# Residue replacements in an antibody against a leucine-rich repeat protein

The antibody covers a patch of strands and adjoining loops on a leucine-rich repeat protein from Rubripirellula lacrimiformis, a surface that mixes charged and polar side chains with hydrophobic ones.

The target sequence is: MNKSQRLRYLASAIEGSGAKANDAYGIDAHESQLADRHVVALAGWADLQFLIANFSRITNFSLPLICEFGRLTDLAIGGTRITDSAIRSAKFPDSITHLSLSDIPLTESSVENIR

The starting antibody Fv is: VH: QVQLKQSDAELVKPGASVKISCKASGYTFTGYFMHWVKQKPEQGLDWIGYINPADGTIKYNEKFKDKVTLTADKSSSTASMHLNSLTSEDSAVYFCKRSSGANAYWGQGTTLTVSS VL: DILMTQSHKFMSTSVGDRVSITCKASQDVSNFLAWYQQKPGRSPKVLIYSASRRHTGVPDRFTGSGSGTDFTLTISNVQSEDLTDYFCQQYNSLPYTFGVGTKLELK

A model of the two together, with the target as the first chain:
């Protein structure tokens, strides 16, 4: 897909979230209505490089799908309904260089898993 | 054009209550959180809380949880803040603010004066 | 609560100079840090978001830098209209918190 086609795909996938598709490789949905259904619509998009979903409506259901983005470098999911148990068992892609989990209470097992 | 139009300045007596409104236009009201911020001269800015207009979810700063009630009316695209049991410590400028980061926008402010 | 510290309440400068305003967070806030400019009697104006991104219409003489706990707003080629108040804010963790501000004054 070219850049225009990628932007249209992302805009369609996140429709109704309040967030806008302004970047062909990432979504900034901080404090938006981004939900699990939007993540499902994004599933299989191999080129996604960043996802900012802090204080959105995503849950533990989304986390395995998010972890399948093999080019994801930046992920922020703080203040969501994602819990310690999902973080503890998640297989984060090796590409991640920035991970934000603010306002999620974490156990030591989860801290070790994301090291 | 995003606009947040706040209600007019208020002069009230101690012990009264007041409702400050914030009318949104130029964007989908239910798409982003609405925050409220208090500013006193020389004391800086305090985050009061937010409401998610889509589902009514509210978070308060513990400092304000017994003072403030936040509401949002989807049909009028209006967020409101109710302040109860007013004292001189509540005299301040109050701002509504859409979202944070790239999508942040501030209302013009509403000056509240609590005077005996 | 995450304490946002702006160590200087006042800073003196001259038109044409370069000045740096600092902000320290008591805990890691990643890059979820904003800088605001506020003129007397006006609402705050967003200058910087995500620690280093200029908001729409902000002149390029304003730059933000830092991540984690240490943040800097730098104003190059200071103009007379820049002699006003600047606040940082973290939006990483609730409750969101602000620095007390730095007033930039003519030397």
């Amino acid at each position: 897909m070219n850049k225009s086609q990628r932007l249209r795909y992302l805009a369609s996938a996140i429709e109704g979230s309040g967030a806008k598709a302004n970047d062909a490789y990432g979504i900034d949905a901080h404090e938006s209505q981004l939900a699990d259904r939007h993540v499902v619509a994004l599933a299989g998009w191999a080129d996604l490089q960043f996802l900012i979903a802090n204080f959105s409506r995503i849950t533990n259901f989304s986390l395995p799908l998010i972890c399948e983005f093999g080019r994801l470098t930046d992920l922020a999911i703080g203040g969501t309904r994602i819990t310690d148990s999902a973080i503890r068992s998640a297989k984060f892609p090796d590409s991640i260089t920035h991970l934000s989990l603010s306002d999620i209470p974490l156990t030591e097992s989860s801290v070790e898993n994301i090291r | 054009q995003v606009q947040l139009k706040q209600s007019d300045a208020e002069l009230v007596k101690p012990g009264a209550s007041v409702k400050i409104s914030c009318k949104a236009s130029g964007y989908t009201f239910t798409g982003y959180f609405m925050h409220w911020v208090k500013q006193k001269p020389e004391q800086g800015l305090d985050w009061i809380g937010y409401i998610n207009p889509a589902d009514g979810t509210i978070k308060y700063n513990e400092k304000f949880k017994d003072k403030v009630t936040l509401t949002a009316d989807k049909s009028s695209s209006t967020a409101s803040m109710h302040l109860n049991s007013l004292t001189s410590e509540d005299s301040a400028v109050y701002f509504c603010k859409r979202s944070s980061g790239a999508n942040a926008y501030w209302g013009q402010g509403t000056t509240l004066t609590v005077s005996s | 609560d995450i304490l946002m510290t702006q160590s200087h309440k006042f800073m003196s400068t001259s038109v044409g100079d370069r000045v740096s305003i600092t902000c320290k967070a008591s805990q890691d806030v990643s890059n979820f840090l904003a800088w605001y400019q506020q003129k007397p009697g006006r609402s705050p104006k967003v200058l910087i978001y995500s620690a280093s991104r200029r908001h729409t219409g902000v002149p390029d003489r304003f730059t933000g830098s830092g991540s984690g706990t240490d943040f800097t707003l730098t104003i190059s080629n200071v103009q007379s209209e820049d002699l006003t108040d600047y606040f940082c804010q973290q939006y990483n963790s609730l409750p969101y918190t602000f620095g007390v501000g730095t007033k930039l004054e003519l030397k």

All structures and binding outcomes here are computed predictions, and none has been measured. Numbering runs sequentially along each chain and follows no antibody scheme. Each step modifies the parent, the best design so far, and is compared with it.

1. Heavy-chain Asp55 forms a salt bridge with target Arg57, and heavy-chain Ser100 hydrogen-bonds to target Glu31. Would passing over heavy-chain D55V/S100R mean missing a better binder? No, predicted binding declines sharply, and the parent stays. The variant cannot be placed reliably on the target. Valine cannot keep the salt bridge, and arginine may be too long for the serine's space.

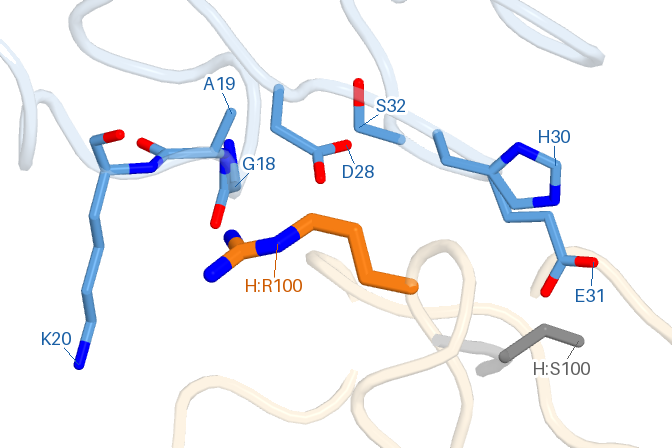
Heavy-chain S100R is laid onto the parent's pose near target Asp28, His30 and Glu31, with the old side chain gray, the new one orange and target residues blue. Each close-up shows one of several predicted models, with close polar atoms joined by dashes; some don't hold up in repeat predictions, and the text doesn't count them.

2. The backbone of heavy-chain Thr30 bonds to target Gln33, while heavy-chain Phe33 rests against target Glu31 and Phe55. Does heavy-chain T30Q/F33N improve the fit? No, modelled binding worsens. Heavy-chain Gln30 keeps the backbone bond, but Asn33 only grazes the target, and heavy-chain Ser100 loses its backbone bond to target Glu31. The missing aromatic packing is the likeliest cost.

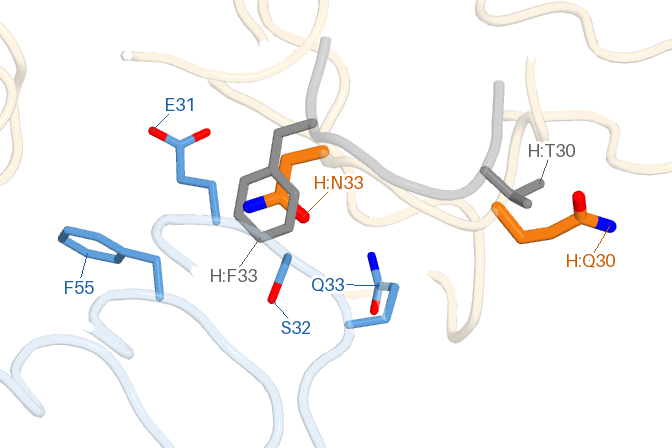
Heavy-chain T30Q/F33N is shown with target Glu31, Gln33 and Phe55.

3. Heavy-chain Ser99 brushes target His30 and Glu31, and light-chain Tyr91 leans on that histidine. Does heavy-chain S99K with light-chain Y91L improve on the parent? No, computed binding is far poorer, with no dependable arrangement of the complex. Lysine could be crowded here despite the nearby negative charge, and leucine lacks a flat ring to lay against histidine.

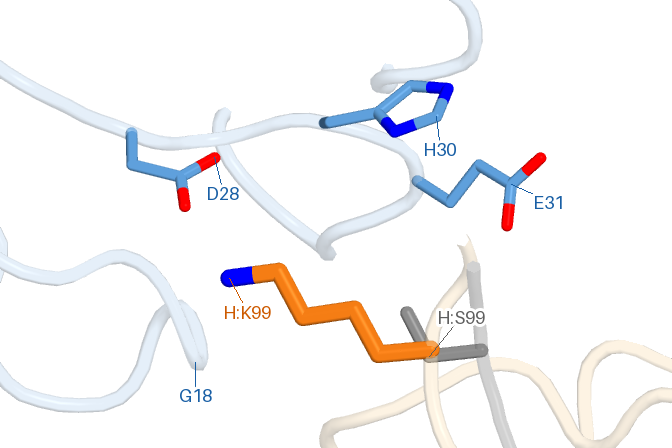
Heavy-chain S99K appears beside target Asp28, His30 and Glu31.

4. Light-chain Asn92 and Leu94 bond through their backbones to target Ser102 and Asp103, respectively, and the leucine also contacts target Phe55. Does binding rise after light-chain N92Y/L94R? No, it is predicted to fall steeply. The complex is too uncertain to show new contacts, although two larger side chains might push this loop off the surface.

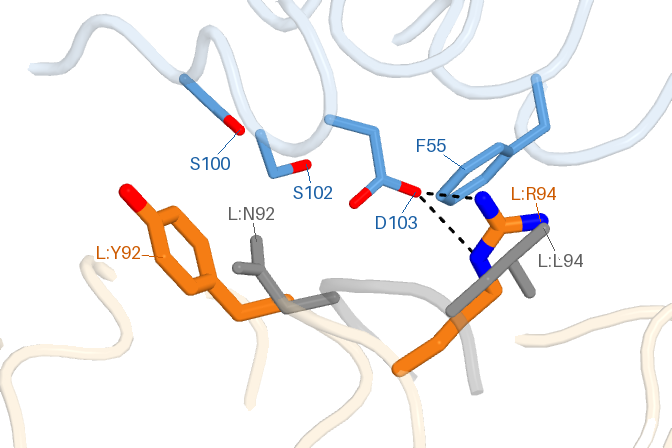
Light-chain N92Y/L94R is drawn with target Phe55, Ser102 and Asp103.

5. Heavy-chain Ala54 touches target Gln33, and light-chain Phe32 covers target Ile52 and Ala76. If the antibody carried heavy-chain A54F and light-chain F32Y, would binding strengthen? No, it is expected to weaken. The new phenylalanine also reaches target Arg57, and light-chain Tyr91 gains a backbone bond to target His30. However, the new tyrosine leaves target Ala76, and heavy-chain Tyr32 loses its bond to target Gly18. The added bulk may shift how the antibody sits.

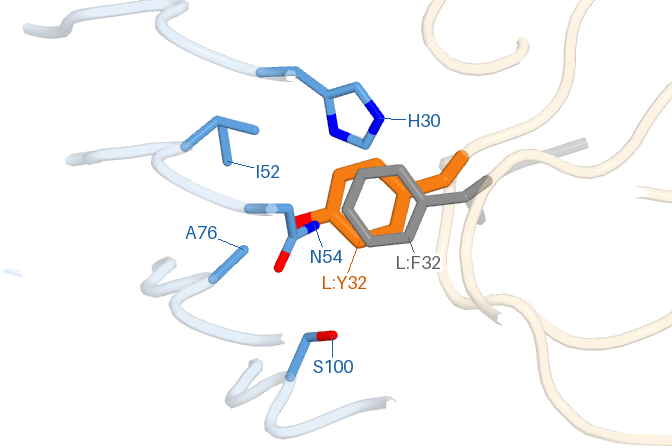
Light-chain F32Y is shown among target Ile52, Asn54 and Ala76.

6. Heavy-chain Tyr32 hydrogen-bonds to the backbone of target Gly18, and light-chain Tyr96 to target His30 and Glu31. Would skipping heavy-chain Y32F with light-chain Y96F forfeit a better binder? No, predicted binding is much worse. The rings keep their packing, and light-chain Phe32 adds contacts with target His30 and Asn54, but the hydroxyl bonds vanish. A wholly nonpolar ring may sit poorly beside target Glu31, though neither replacement is tested alone.

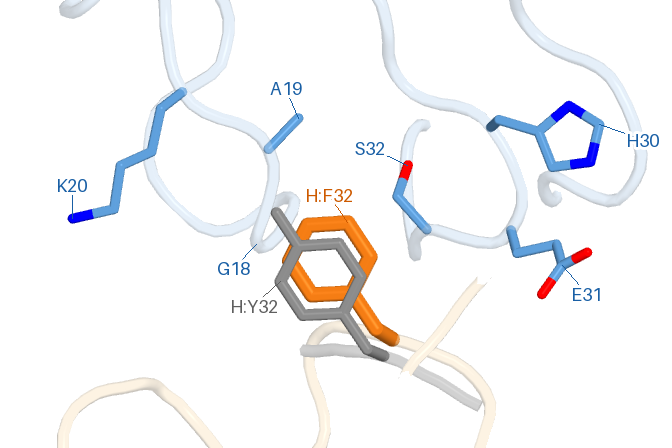
Heavy-chain Y32F appears with target Gly18, Glu31 and Ser32.

7. Heavy-chain Phe33 lies against target Glu31 and Phe55, and heavy-chain Ser100 bonds to that glutamate. Does heavy-chain F33R/S100V make the surfaces more complementary? No, modelled binding worsens greatly, and no convincing complex emerges. Losing both an aromatic face and a hydroxyl probably outweighs any attraction between arginine and glutamate.

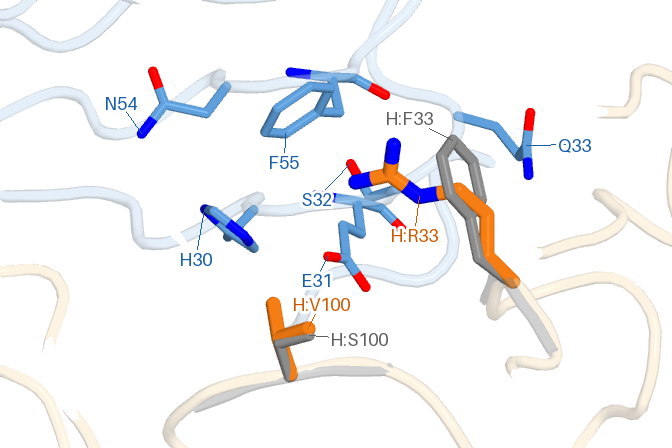
Heavy-chain F33R/S100V is laid onto the parent's pose near target His30, Glu31 and Phe55.

8. Heavy-chain Ser100 engages target Glu31, while light-chain Phe32 meets target Ile52 and Ala76. Compared with the parent, does heavy-chain S100N with light-chain F32T bind better? No, the prediction is a large decline, with the antibody's position unresolved. Asparagine may not reproduce serine's compact bonding geometry, and threonine may be too short to reach the isoleucine.

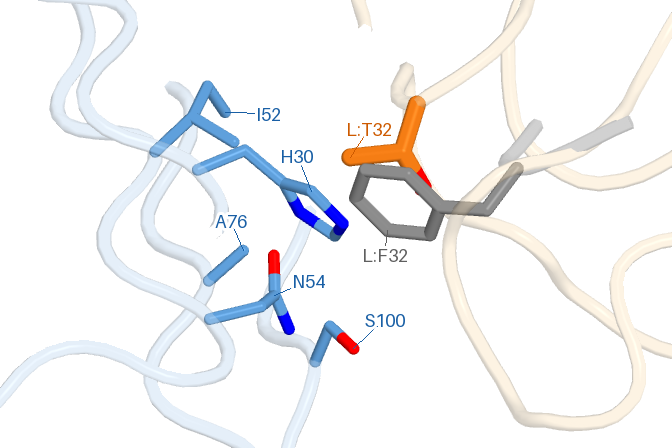
Light-chain F32T is drawn near target His30, Ile52 and Ala76.

9. Heavy-chain Asn52 hydrogen-bonds to target Gln33, and heavy-chain Ser99 lies just within reach of target His30 and Glu31. Does binding rise after heavy-chain N52H/S99H? No, computed binding falls a long way. There are no trustworthy contacts to inspect, but histidine, like lysine in step 3, may overfill heavy-chain position 99.

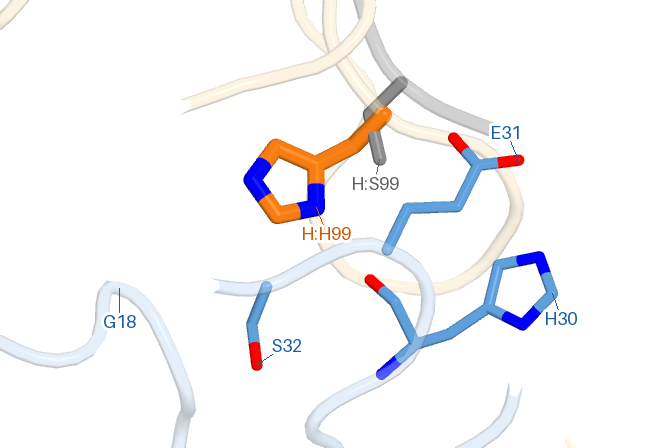
Heavy-chain S99H is shown with target Gly18, His30 and Glu31.

10. Light-chain Asn92 makes a backbone bond to target Ser102, and light-chain Tyr96 contacts target His30, Glu31 and Phe55. Would light-chain N92S/Y96H give stronger binding? No, it is expected to be far weaker. The model settles on no reliable placement, so contacts cannot explain the loss. The starting design is still the parent.

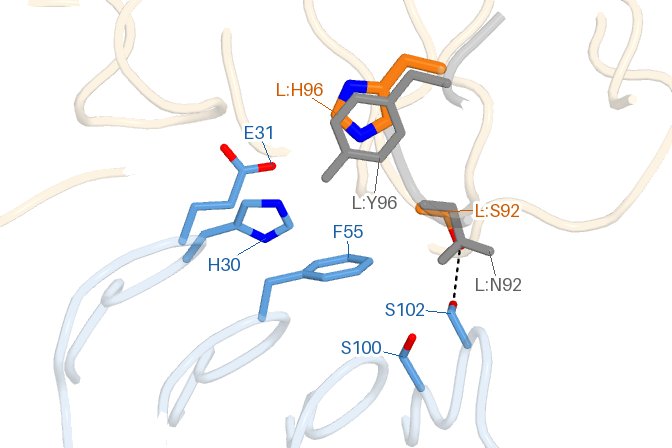
Light-chain N92S/Y96H appears beside target His30, Glu31, Phe55 and Ser102.

11. Heavy-chain Gly31 skims the target loops around Gly18 and Ser32, and light-chain Asn31 has no lasting contact. Would leaving out heavy-chain G31N with light-chain N31R mean missing a better binder? Yes, predicted binding improves, and this variant becomes the parent. Heavy-chain Asn31 settles against target Gly18, while light-chain Arg31 reaches target Asp74 to form a salt bridge. Longer side chains at two little-used positions plausibly extend the interface, and either could supply the gain.

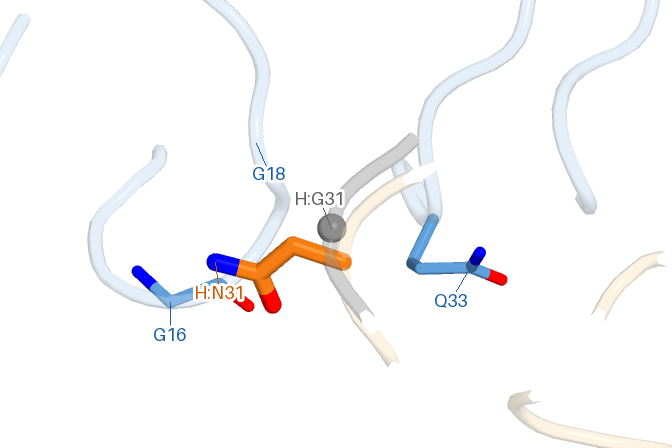
Heavy-chain G31N is drawn with target Gly16, Gly18 and Gln33.

12. Heavy-chain Asn31 now touches target Gly18, and heavy-chain His35 hydrogen-bonds to target Glu31. Does heavy-chain N31D/H35N improve complementarity? No, modelled binding worsens, so neither is kept. Both contacts survive and others appear, including heavy-chain Tyr50 against target Glu31 and Phe55, but heavy-chain Ser100 loses its backbone bond to the glutamate. The shorter asparagine may rearrange that site, or aspartate may suit the neighbouring backbone carbonyls poorly.

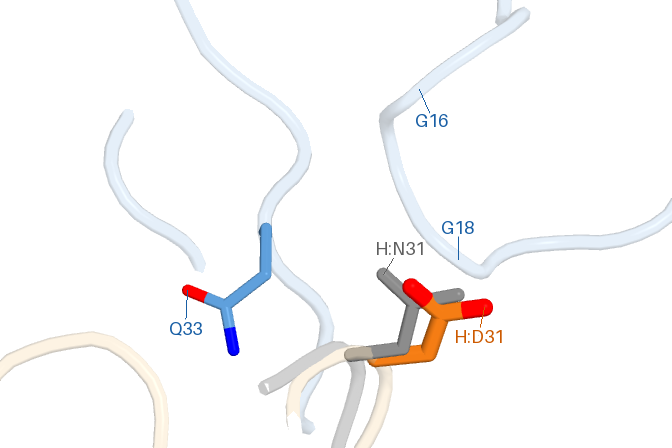
Heavy-chain N31D is shown near target Gly16, Gly18 and Gln33.

13. Heavy-chain Tyr32 rests on target Gly18, while light-chain Tyr96 bonds to target His30 and Glu31 and touches Phe55. Does heavy-chain Y32L with light-chain Y96E outperform the parent? Yes, computed binding improves, and both replacements carry forward. The leucine contacts target Gly18 and Ser32. Heavy-chain Asn31 gains bonds to the backbones of target Gly16 and Gln33, as heavy-chain Thr30, Asn52 and Ala54 release that glutamine. Light-chain Glu96 gives up the tyrosine's bonds and puts a negative charge near target Glu31, which looks unfavorable. A reseated heavy-chain loop is therefore a plausible, unproven explanation.

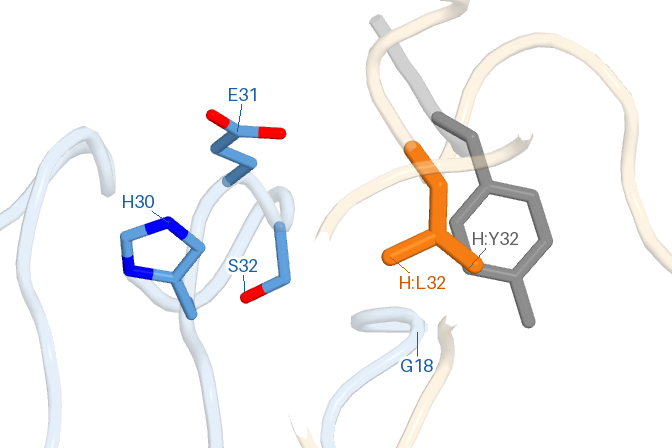
Heavy-chain Y32L appears among target Gly18, His30, Glu31 and Ser32.

14. Heavy-chain Ala102 touches target Lys20 and bonds through its backbone to target Asp28, while light-chain Phe32 meets target Ile52, Ala76 and Ser100. Does binding rise after heavy-chain A102D with light-chain F32L? Yes, it rises in the prediction, and both join the parent. Aspartate preserves alanine's contacts and may benefit from the lysine's charge, although no salt bridge appears. Leucine keeps only target Ile52, but light-chain Ser67 and Asn92 gain hydrogen bonds to target His98 and Ser100, respectively. The smaller hydrophobic group perhaps lets the light chain approach more closely, though the two effects are not separated.

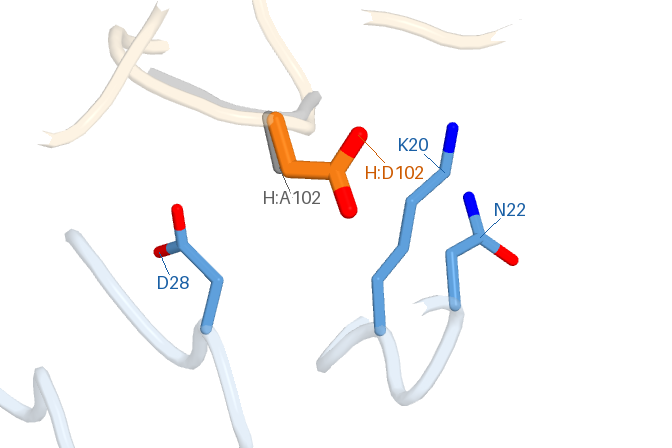
Heavy-chain A102D is drawn beside target Lys20, Asn22 and Asp28.

15. Heavy-chain Phe33 and light-chain Leu94 both press against target Phe55, and the former also shares a backbone bond with target Glu31. With heavy-chain F33R and light-chain L94R, would binding strengthen? No, it is expected to weaken. Heavy-chain Arg33 bonds to the backbone of target Phe55, and light-chain Arg94 forms a salt bridge with target Glu31. Yet the heavy chain loses its backbone pairing with target Glu31 and Gln33. The new polar contacts probably do not repay that loss and the cost of partly burying two charges.

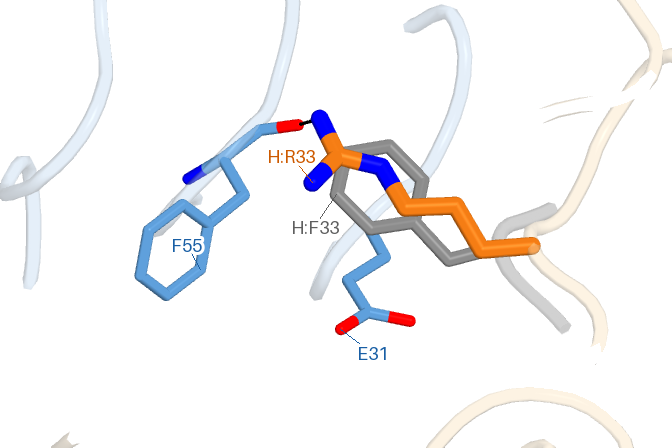
Heavy-chain F33R is shown with target Glu31 and Phe55.

16. Heavy-chain Phe33 spans target Glu31 and Phe55, whereas light-chain Ser93 hardly reaches target Ser102. Would discarding heavy-chain F33D with light-chain S93A sacrifice a better binder? No, predicted binding declines. The alanine is as peripheral as the serine was. The aspartate keeps the backbone bond to target Glu31 but brings a like charge beside it and loses target Phe55, making it the likelier cause.

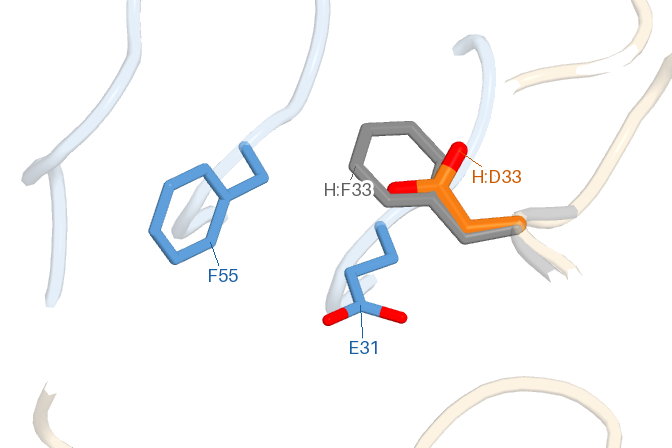
Heavy-chain F33D appears next to target Glu31 and Phe55.

17. Heavy-chain Phe33 contacts target Glu31 and Phe55, and light-chain Tyr49, in the framework, grazes target Asp28. Does heavy-chain F33M with light-chain Y49G improve the fit? No, modelled binding is far worse. Methionine still touches target Glu31 but loses the backbone bond and the contact with target Phe55. Glycine makes no steady contact, and heavy-chain Asp102 now lies near the like charge of target Asp28. A flexible chain may substitute poorly for the ring, and removing the tyrosine may leave nearby loops unsupported.

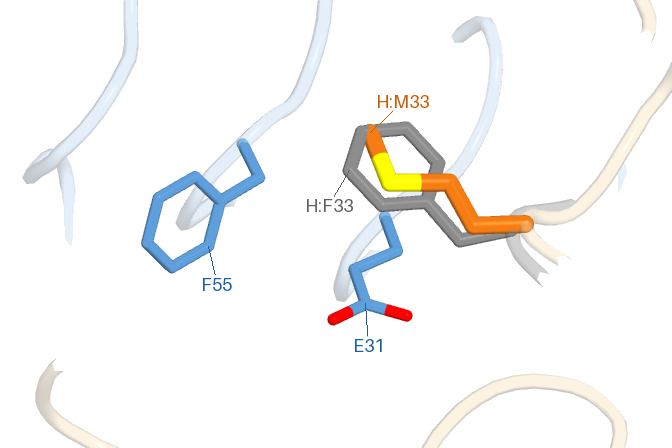
Heavy-chain F33M is drawn with target Glu31 and Phe55.

18. Heavy-chain Ser99 now bonds to target Glu31 and the backbone of target His30, while light-chain Glu96 sits near that same glutamate. Does heavy-chain S99T with light-chain E96Y bind better than the parent? No, computed binding is on a par, and the parent is retained. Threonine keeps serine's bonds and adds packing, and tyrosine recovers its bonds to target His30 and Glu31. These favorable-looking contacts do not explain the flat result.

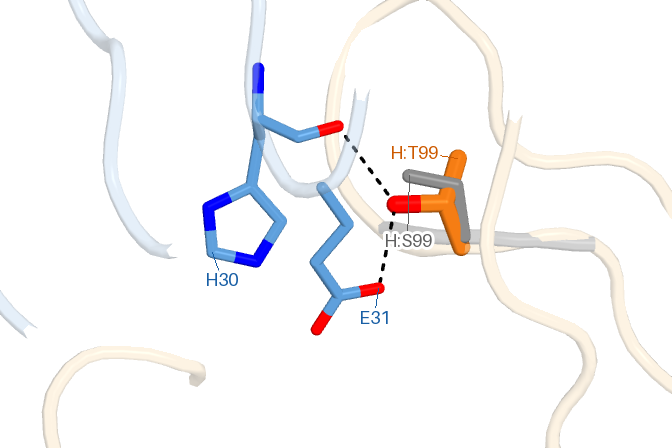
Heavy-chain S99T is shown beside target His30 and Glu31.

The best design comes from step 14 and carries heavy-chain G31N/Y32L/A102D and light-chain N31R/F32L/Y96E. It is predicted to bind far better than the start, with a confidently modelled interface.

Its sequence is: VH: QVQLKQSDAELVKPGASVKISCKASGYTFTNLFMHWVKQKPEQGLDWIGYINPADGTIKYNEKFKDKVTLTADKSSSTASMHLNSLTSEDSAVYFCKRSSGDNAYWGQGTTLTVSS VL: DILMTQSHKFMSTSVGDRVSITCKASQDVSRLLAWYQQKPGRSPKVLIYSASRRHTGVPDRFTGSGSGTDFTLTISNVQSEDLTDYFCQQYNSLPETFGVGTKLELK

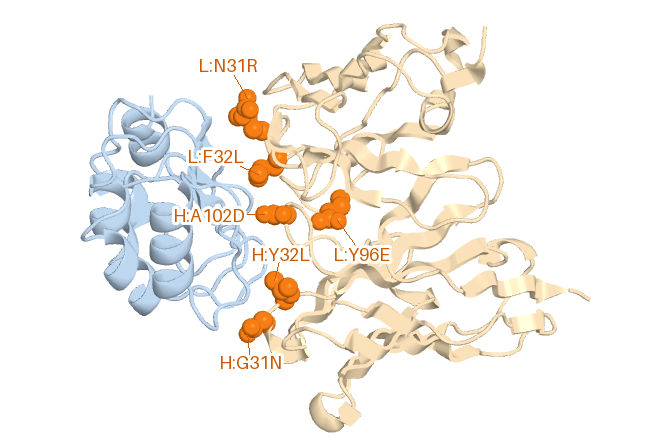
The whole final complex has the target in pale blue, the antibody in pale orange and the side chains that differ from the start as orange spheres.

The predictions favor an interface centred on target His30, Glu31 and Phe55. Heavy-chain Phe33 supplies an aromatic face, light-chain Tyr91 and Leu94 add packing, and heavy-chain His35 and a small hydroxyl side chain at heavy-chain 99 bond to the glutamate. Light-chain 96 can be tyrosine or glutamate in the combinations tried.

Around this centre, the favored heavy chain sets Asn31 against the target's loop backbone, Leu32 against target Ser32, and Asp102 by target Lys20 and Asp28. The favored light chain offers positive Arg31 and Arg53 to target Asp74 and Asp23, hydrophobic Leu32 to target Ile52, and polar Asn92 to target Ser100 and Ser102.

The predictions disfavor giving up the ring at heavy-chain 33, placing large residues at heavy-chain 99, exchanging heavy-chain Ser100 for arginine, valine or asparagine, and putting arginine at light-chain 94. Because every step pairs two replacements, these preferences are inferences, firmest where different pairs point the same way.